The target, a tetratricopeptide repeat protein from Fusobacterium: MKNAFDYYKKGLDHGKLEKYQEAIENFNKAIELDPNSVAFYFARGDVYEILKKYEEAINDYDKAIKLEPNNSYFYYKKGLAYEKIGKYEEAVNNYNKAIKLESDDVSFYCTRGFIYKKMEKYEEALNDYDKAIELYSNDVSFYYIRGLINVELGKYEEAINDYDEAIELDPDNSYCYCNRGIAYEKMGEYQEAINDYNKAIELDSNCKIAIENLKKLKNF

The starting design, a 66-residue minibinder: MEEARKKIQELLKKMENSESFEELEEVYDEIQRHIIFNFDMEERKKYQLIRRHIYEDVVGKLKQRQ

A model of the two together, with the target as the first chain:
Amino acid sequence: MKNAFDYYKKGLDHGKLEKYQEAIENFNKAIELDPNSVAFYFARGDVYEILKKYEEAINDYDKAIKLEPNNSYFYYKKGLAYEKIGKYEEAVNNYNKAIKLESDDVSFYCTRGFIYKKMEKYEEALNDYDKAIELYSNDVSFYYIRGLINVELGKYEEAINDYDEAIELDPDNSYCYCNRGIAYEKMGEYQEAINDYNKAIELDSNCKIAIENLKKLKNF
Amino acid sequence: MEEARKKIQELLKKMENSESFEELEEVYDEIQRHIIFNFDMEERKKYQLIRRHIYEDVVGKLKQRQ
Repeated sequence: MKNAFDYYKKGLDHGKLEKYQEAIENFNKAIELDPNSVAFYFARGDVYEILKKYEEAINDYDKAIKLEPNNSYFYYKKGLAYEKIGKYEEAVNNYNKAIKLESDDVSFYCTRGFIYKKMEKYEEALNDYDKAIELYSNDVSFYYIRGLINVELGKYEEAINDYDEAIELDPDNSYCYCNRGIAYEKMGEYQEAINDYNKAIELDSNCKIAIENLKKLKNF
Repeated sequence: MEEARKKIQELLKKMENSESFEELEEVYDEIQRHIIFNFDMEERKKYQLIRRHIYEDVVGKLKQRQ
């Protein structure tokens, strides 16, 4: 019959056709014929991830790591799987390893920062988004997420600066105007808040938060 | 490869225009399935980052409409 690589290729073909159980069966045969191929375990792990079988995916990523321990991407994928099953500390540990192996990949900092934010570890999240912006300063999302983190920390002036940068990069983003308005309101800068809420509504007439907050300010 | 890149752009746009959390989650998952089988590791990281960022943008917009 076919060699291990032939089964692996068939597995990939089935995966592209969204025939995931068939893909796994072919990857299983590839692994039976050659149990030392990183590609086979990694491919099977990816299909387990699609099927939301995250513990099975982690086991396969571990096999890939055992065979190729300095590949930052495998630790990153393992971390993503831990994130999906709510094991945030394990996710962070794997992102830490990915960052140690490849310290200039913005993706790893953003991913760890996102998890820190979910864990309500806002100072740690802030540090990661600071690094992401250092590595890539033109991403609207990095600035508005850092703005959100700064709001959680009560750093409203810093949040406004972040929203200013996000708005400069994308001046049609209703979400940023609404959030900058909230930060201005928290600082007692009510006219600036009104201006931002009006702009948010102009850009998205369904922005209920901006509508409600504007009504509150007008009632005073 | 050109077809795969065209498809990912269509999916990213579809996610950006999501009108409900349910639609958002369906497209988010569809993009992952497309990424895994059509791109190398460097392009996968690129599209995973873009995918997460659009997701967070849309979540923000949908929450503001509640």

The site was a long, mostly helical surface, which the binder met with its second and third helices. The second helix lay against the target's N-terminal region, around Lys16, Tyr20 and Ile50. The third ran past the target's Tyr73, Phe114 and Phe142 and ended near its Tyr175 and Ile209. Acidic target residues, including Asp46, Glu83, Glu102 and Asp105, lay among these hydrophobic patches.

All structures and outcomes here were computed rather than measured, so each statement about binding is a prediction drawn from a modelled interface. Every mutation was made in the binder, and each mutant was compared with the reference, meaning the best design up to that point.

## Mutant 1: Asp29 and Gln64

Glutamate in place of Asp29, together with tyrosine in place of Gln64, had a negative predicted effect on binding. In the second helix, the longer acid exchanged a salt bridge with the target's Lys52 for one with its Lys84. Near the end of the third helix, Gln64 had rested against the target's Tyr175, Cys178, Cys207 and Ile209, with backbone hydrogen bonds to Lys208 and Ile209. Tyrosine kept that packing and added a hydrogen bond to the target's Asn179, but lost the backbone bond to Ile209. This comparison alone could not assign the loss to either mutation.

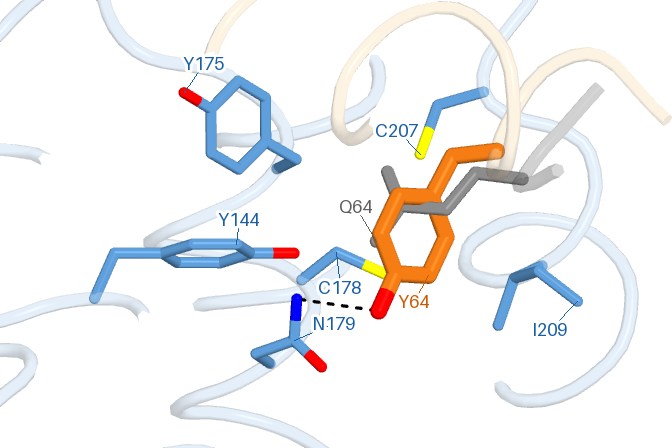
Tyrosine in place of Gln64 near the target's Tyr175, Asn179 and Ile209, with the old side chain in gray, the new one in orange and target residues in blue. These views use one predicted model apiece and draw its polar contacts as dashes; the text counts only contacts that most of the models share.

## Mutant 2: Arg44 and Gln64

With aspartate in place of Arg44 and arginine in place of Gln64, predicted binding fell. Arg44, early in the third helix, had formed a salt bridge with the target's Asp46 and leaned on its Tyr73. Aspartate stayed against Tyr73 and hydrogen-bonded to it, but gave up the bridge. Arg64 touched only the target's Ile209 and made no backbone hydrogen bonds, while the binder's neighbouring Arg65 left the target's Asn206. The loosened helix end was a plausible cause, though position 44 may have contributed.

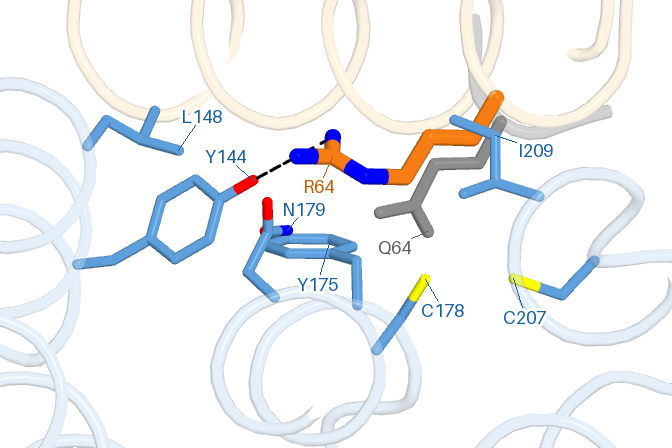
Arginine in place of Gln64, shown with the target's Tyr175, Cys178, Cys207 and Ile209.

## Mutant 3: Met41 and His53

The mutant with tryptophan in place of Met41 and asparagine in place of His53 had an estimated affinity close to that of the reference. At the start of the third helix, tryptophan kept methionine's contacts with the target's Tyr73 and Phe74 and traded its Phe42 for Asn71. Midway along, Asn53 preserved histidine's hydrogen bond to the target's Asp139 and added a backbone-mediated one with Ser141, but no longer reached Phe142. Either both positions were tolerant or their effects cancelled. The starting design remained the reference.

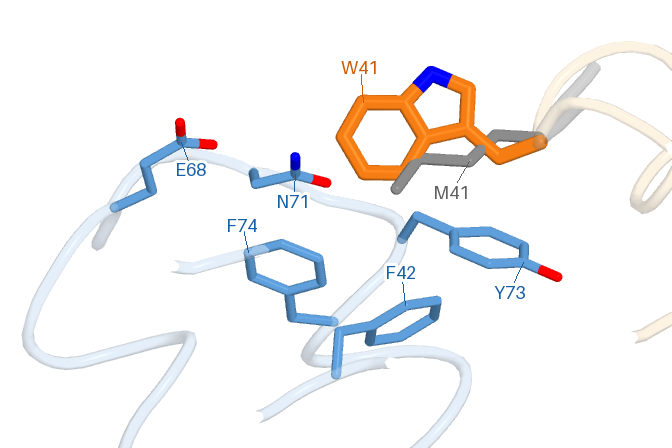
Tryptophan in place of Met41, shown with the target's Phe42, Asn71, Tyr73 and Phe74.

## Mutant 4: Gln64

Tyrosine in place of Gln64, this time alone, was flagged for a predicted loss of affinity. As in the first mutant, the ring gained contact and a hydrogen bond with the target's Asn179, while the backbone bond to its Ile209 disappeared. This mutation was therefore unfavorable without any change at position 29. The bulky ring may have kept the helix end from seating well, at a cost that its new contacts did not repay.

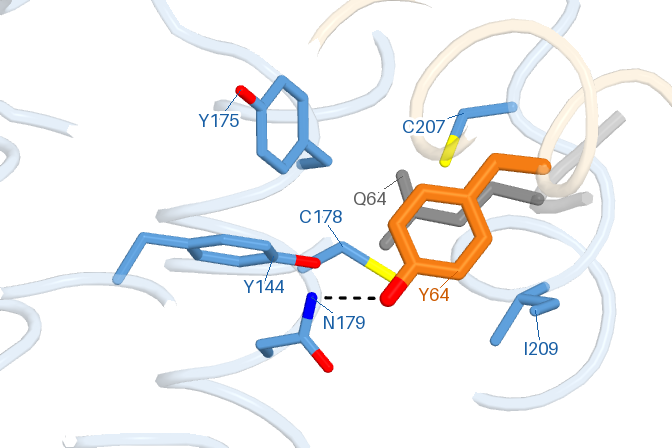
Tyrosine in place of Gln64, shown with the target's Tyr175, Cys178, Asn179 and Ile209.

## Mutant 5: Phe37

The predicted effect of lysine in place of Phe37 was strongly negative. In the second helix, phenylalanine had covered a patch formed by the target's Gly15, Lys16, Val47 and Ile50. The mutant could not be placed reliably on the target, so its contacts were unknown. Glycine leaves room for a flat ring to lie close to a helix, and lysine probably forfeited that fit while bringing a positive charge near the target's Lys16.

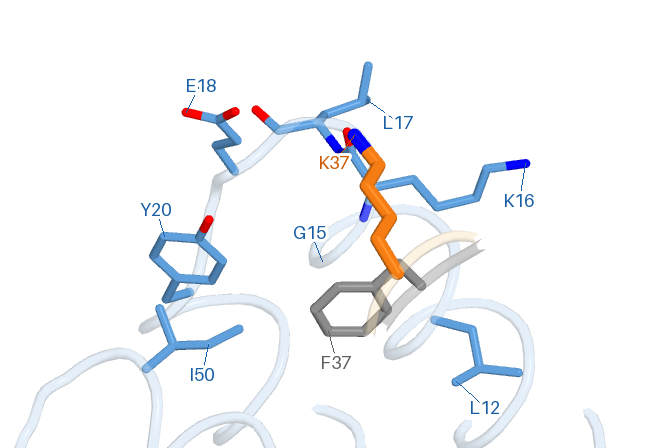
Lysine in place of Phe37, laid onto the earlier design's pose beside the target's Gly15, Lys16 and Ile50.

## Mutant 6: Lys45

With tyrosine in place of Lys45, predicted binding fell sharply. This lysine in the third helix had done two jobs: its carbon chain lay against the target's Tyr73 and Phe108, and its charged tip paired with the target's Glu102 and Asp105. No trustworthy bound arrangement emerged for the mutant. A rigid, neutral ring presumably fitted poorly between the aromatic residues and could not complement the acids.

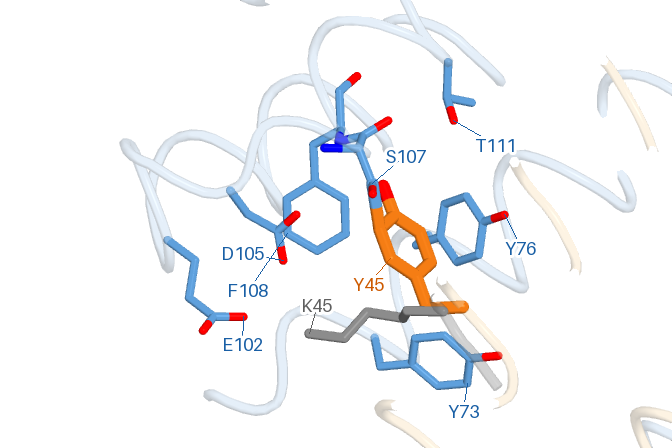
Tyrosine in place of Lys45, shown with the target's Tyr73, Glu102, Asp105 and Phe108.

## Mutant 7: Arg44 and Glu56

Affinity was estimated to be lower than the reference's for the mutant with histidine in place of Arg44 and methionine in place of Glu56. Histidine stayed against the target's Tyr73 but lost the salt bridge to its Asp46, with no hydrogen bond in exchange. Farther along the third helix, methionine kept glutamate's contact with the target's Phe114 and also reached Ile145. The binder's Phe37 and Lys61 picked up the target's Tyr20 and Tyr175, respectively. Broader packing thus brought no benefit, and the cost could not be traced to one mutation.

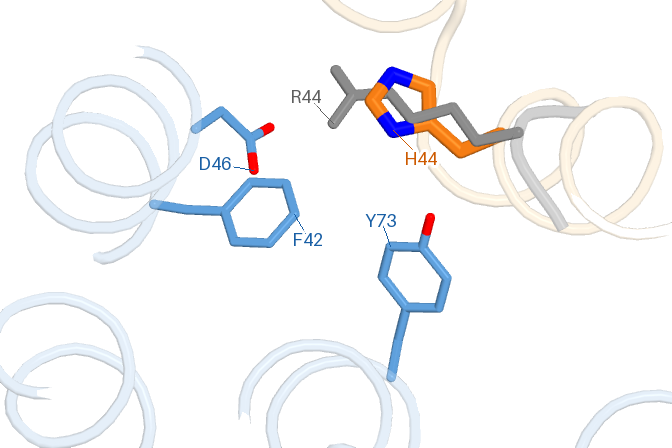
Histidine in place of Arg44, shown with the target's Phe42, Asp46 and Tyr73.

## Mutant 8: Arg52

Leucine in place of Arg52 was flagged for a predicted drop in affinity. From the middle of the third helix, arginine had lain against the target's Phe114 and formed a salt bridge with its Glu83. Leucine retained only the contact with Phe114, and the binder's Met41 also lost touch with the target's Phe42 and Phe74. Hydrophobic contact alone appeared insufficient at a position within reach of an acid.

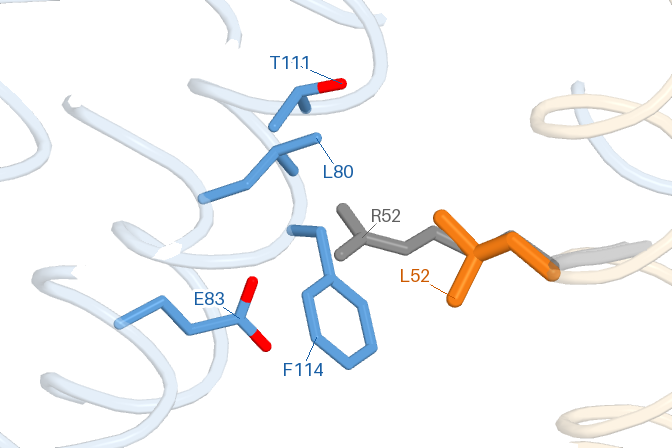
Leucine in place of Arg52, shown with the target's Leu80, Glu83 and Phe114.

## Mutant 9: Lys45 and Gln66

Arginine in place of Lys45, combined with aspartate in place of Gln66, had a negative effect on modelled binding. Arginine preserved the salt bridges to the target's Glu102 and Asp105 and the contact with its Tyr73, but lost Phe108. The binder's last residue only grazed the target's Lys208, before and after. Position 45 was therefore the likelier cause, which suggested that lysine's slender shape mattered as well as its charge.

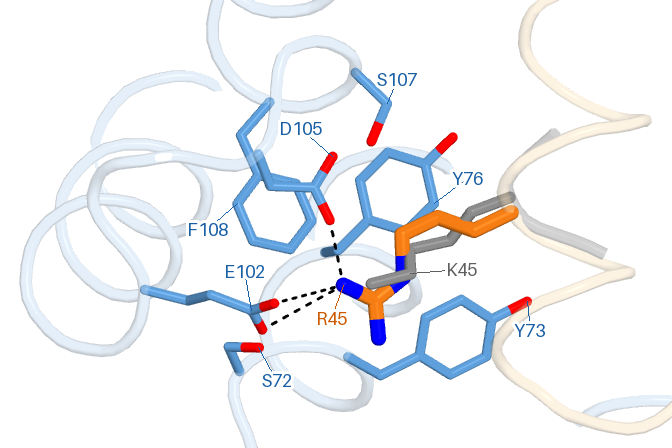
Arginine in place of Lys45, shown with the target's Tyr73, Glu102, Asp105 and Phe108.

## Mutant 10: Arg44 and His53

With glutamine in place of Arg44 and phenylalanine in place of His53, predicted binding rose. Glutamine gave up the salt bridge to the target's Asp46 but lay against its Tyr73 and hydrogen-bonded to it, showing that a good design could do without that bridge. Phenylalanine lost histidine's hydrogen bond to the target's Asp139, kept Ser141 and Phe142, and extended to Cys110, Tyr129 and Ile145. A nonpolar ring plausibly suited this largely hydrophobic patch, although neither mutation was tested alone. Both were carried forward in the new reference.

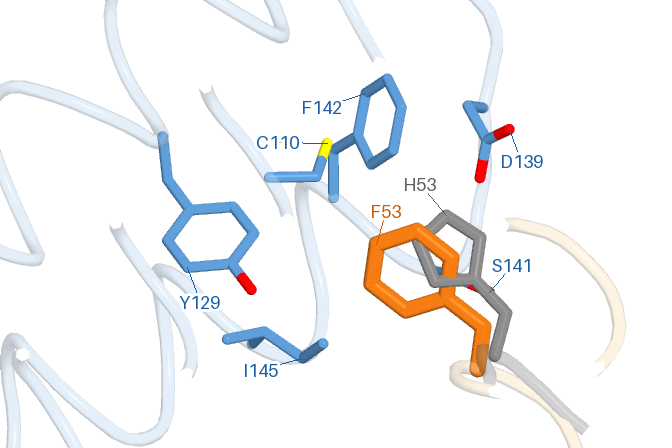
Phenylalanine in place of His53, shown with the target's Cys110, Tyr129, Asp139, Phe142 and Ile145.

## Mutant 11: Ile36 and Arg52

The mutant with leucine in place of Ile36 and methionine in place of Arg52 had an estimated affinity far below that of the reference. In the second helix, leucine touched the target's Asp46 and Ile50 just as isoleucine had. Met52 stayed on the target's Phe114 but could not form the salt bridge with its Glu83. That echoed the earlier result with leucine at position 52, though the contacts did not explain why this loss was so much larger.

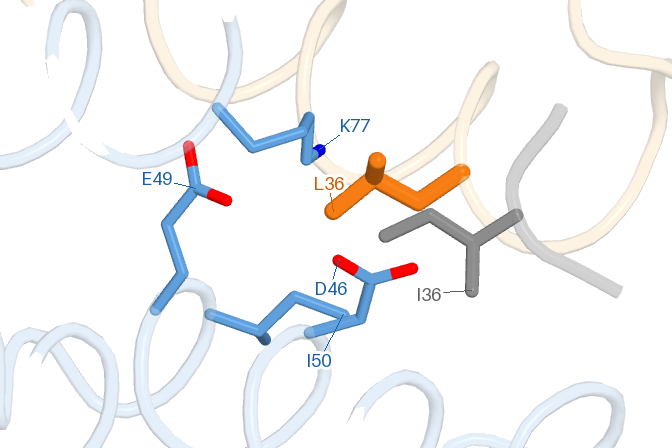
Leucine in place of Ile36, shown with the target's Asp46, Glu49 and Ile50.

## Mutant 12: Glu42

Aspartate in place of Glu42 was flagged as making little predicted difference to affinity. Near the start of the third helix, glutamate had sat close to the like charges of the target's Glu102 and Asp105. The shorter aspartate made no lasting contact, while the binder's Gln64 regained contact with the target's Cys207 and a backbone bond to its Ile209. The apparent repulsion had probably cost little, and the reference kept Glu42.

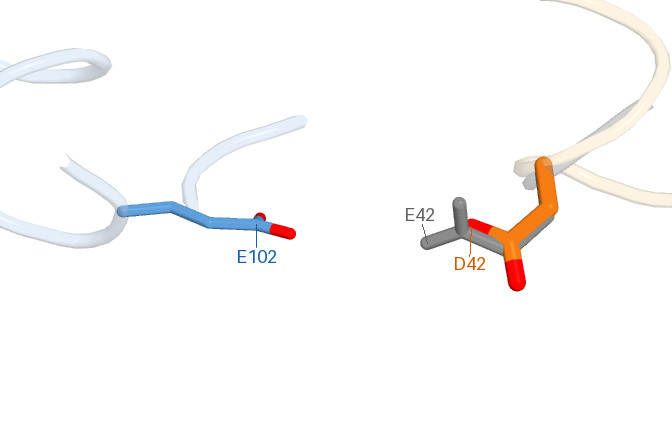
Aspartate in place of Glu42, shown with the target's Glu102.

## Mutant 13: Lys45 and Arg52

The predicted effect of glutamate in place of Lys45 and lysine in place of Arg52 was negative. Lys52 reproduced arginine's salt bridge with the target's Glu83 and its contact with Phe114. Glu45 still touched the target's Tyr73, Ser107 and Phe108, but lost Tyr76 and the bridges to Glu102 and Asp105, and now faced Asp105 with a like charge. The charge reversal was the more likely cause. It cost less than tyrosine had, perhaps because a flexible chain could still fit the space.

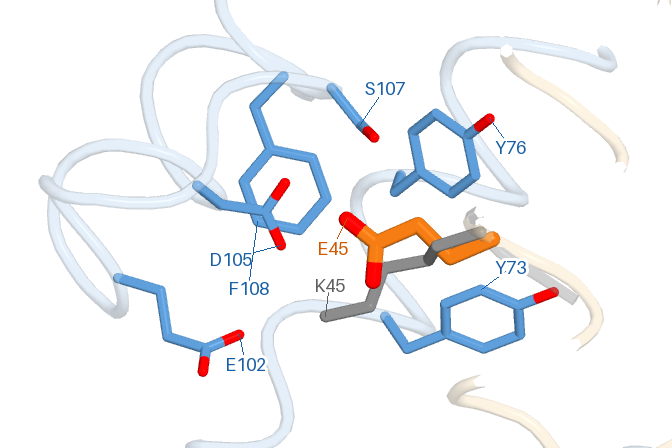
Glutamate in place of Lys45, shown with the target's Tyr73, Tyr76, Glu102, Asp105 and Phe108.

## Mutant 14: Phe53 and Gln64

With asparagine in place of Phe53 and leucine in place of Gln64, predicted binding stayed level. Asparagine gave up the ring's hydrophobic contacts, stayed against the target's Ser141 and restored the hydrogen bond to its Asp139. Leucine kept glutamine's contacts and recovered the target's Cys207 and the backbone bond to Ile209. The binder's Asp57 also gained hydrogen bonds to the target's Ser141 and Tyr175. These gains may have offset the missing ring, or Phe53 may have mattered less than its packing implied. Neither mutation was kept.

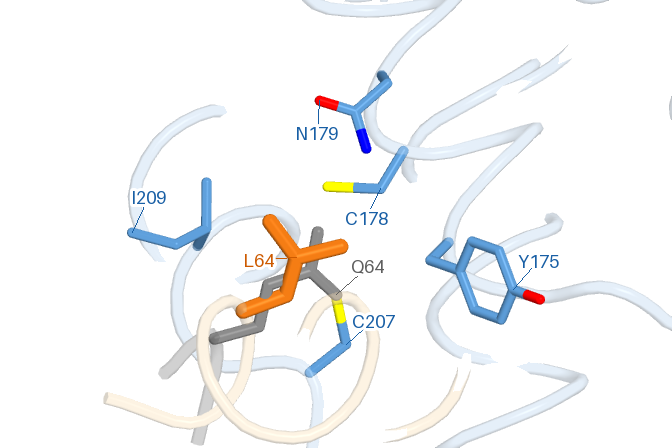
Leucine in place of Gln64, shown with the target's Tyr175, Cys178, Cys207 and Ile209.

## Mutant 15: Gln48

The mutant with phenylalanine in place of Gln48 had a higher estimated affinity than the reference. Glutamine, in the third helix between Lys45 and Arg52, had only brushed the target's Tyr76. Phenylalanine settled against both Tyr76 and the target's Leu80. Elsewhere, the binder's Asp57 gained contact with the target's Tyr175, and its Gln32 lost a hydrogen bond to the target's Glu49. The gain belonged to this single mutation, probably because it covered an underused hydrophobic surface. Phe48 joined Gln44 and Phe53 in the new reference.

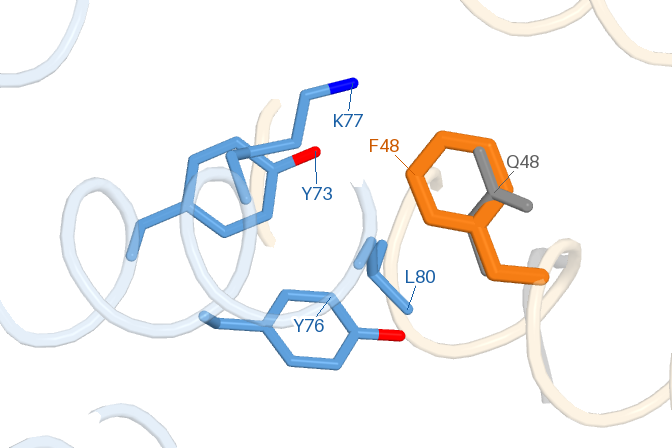
Phenylalanine in place of Gln48, shown with the target's Tyr73, Tyr76, Lys77 and Leu80.

## Mutant 16: Phe37 and Lys45

Aspartate in place of Phe37, together with glutamine in place of Lys45, was flagged for a large predicted loss of affinity. The first mutation removed the ring from the target's Gly15, Lys16 and Ile50, and the second removed the charge that had paired with its Asp105. The modelled complex was too uncertain to interpret. Both positions had already proved sensitive, so either mutation could have been responsible.

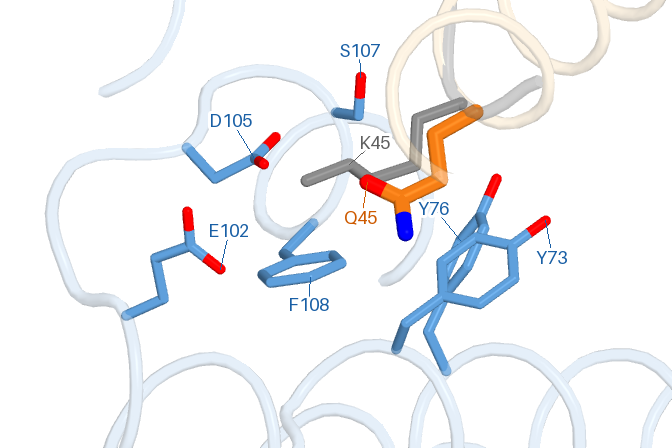
Glutamine in place of Lys45, laid onto the earlier design's pose beside the target's Tyr73, Asp105 and Phe108.

## Mutant 17: Ile36 and Phe37

Valine in place of Ile36 and tyrosine in place of Phe37 had a neutral predicted effect on binding. Valine still met the target's Asp46 and Ile50, and tyrosine covered its Gly15, Lys16 and Ile50 as phenylalanine had. Set against the results with lysine and aspartate, this suggested that position 37 needed a ring and could accept an added hydroxyl. The reference was unchanged.

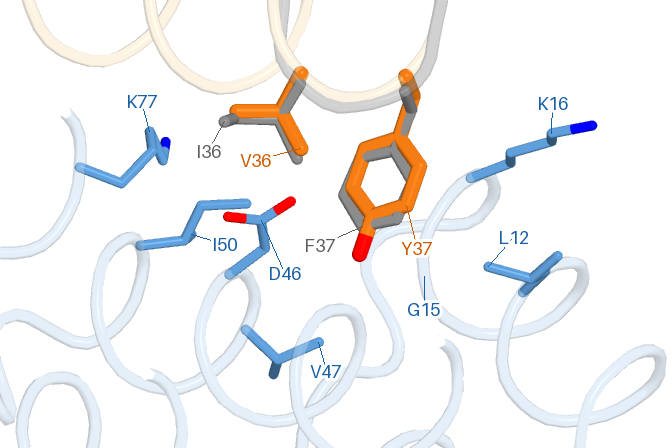
Tyrosine in place of Phe37 and valine in place of Ile36, shown with the target's Gly15, Lys16, Asp46 and Ile50.

## Mutant 18: Leu49

With phenylalanine in place of Leu49, predicted binding fell. The ring touched the target's Cys110 and Phe142, as leucine had, and found no new partner. One helical turn away, the binder's Phe53 lost its own contact with Phe142. The two rings may have crowded each other over a patch that leucine already filled adequately.

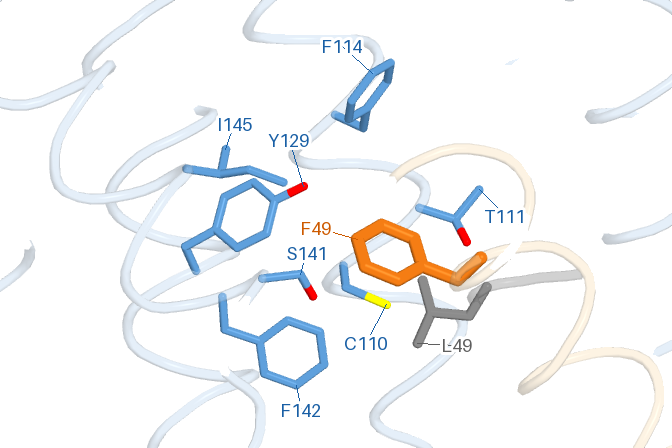
Phenylalanine in place of Leu49, shown with the target's Cys110, Phe114, Phe142 and Ile145.

## The final design

The best design overall was mutant 15, with glutamine in place of Arg44, phenylalanine in place of Gln48 and phenylalanine in place of His53. Its interface was modelled with confidence, and it was predicted to bind far better than the starting design.

Its sequence: MEEARKKIQELLKKMENSESFEELEEVYDEIQRHIIFNFDMEEQKKYFLIRRFIYEDVVGKLKQRQ

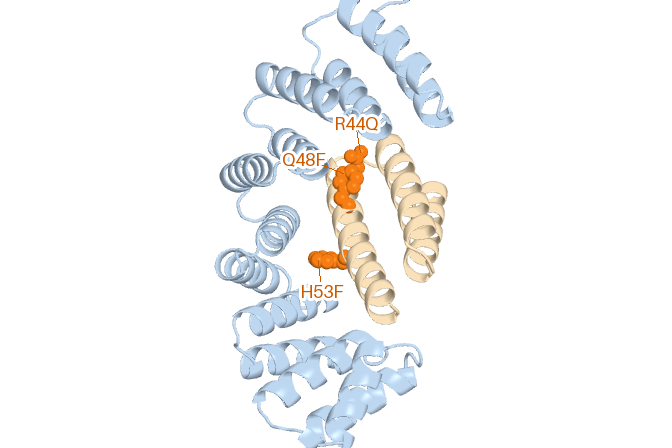
The whole final complex, with the target in pale blue, the binder in pale orange and the side chains that differ from the start as orange spheres.

## What the target wanted

The predictions favored an interface anchored by three binder positions. Position 37 wanted an aromatic ring over the target's Gly15, Lys16 and Ile50. Position 45 wanted lysine, running past the target's Tyr73 and Phe108 to Asp105. Position 52 wanted a long basic side chain linking the target's Phe114 and Glu83, with arginine the best supported.

The clearest predicted gain came from phenylalanine at binder position 48, against the target's Tyr76 and Leu80. Gln44 beside the target's Tyr73 and Phe53 beside its Phe142 and Ile145 were favored as a pair. Binder position 49 preferred leucine, and position 64 accepted glutamine or, in combination, leucine. Shortening the acid at 42 made little difference.

The predictions argued against a charge at binder position 37, any of the tested replacements for Lys45, an uncharged side chain at 52, and rings at 49 or 64. Added bulk helped where hydrophobic target surface lay uncovered, and extra contacts alone were a poor guide to predicted binding.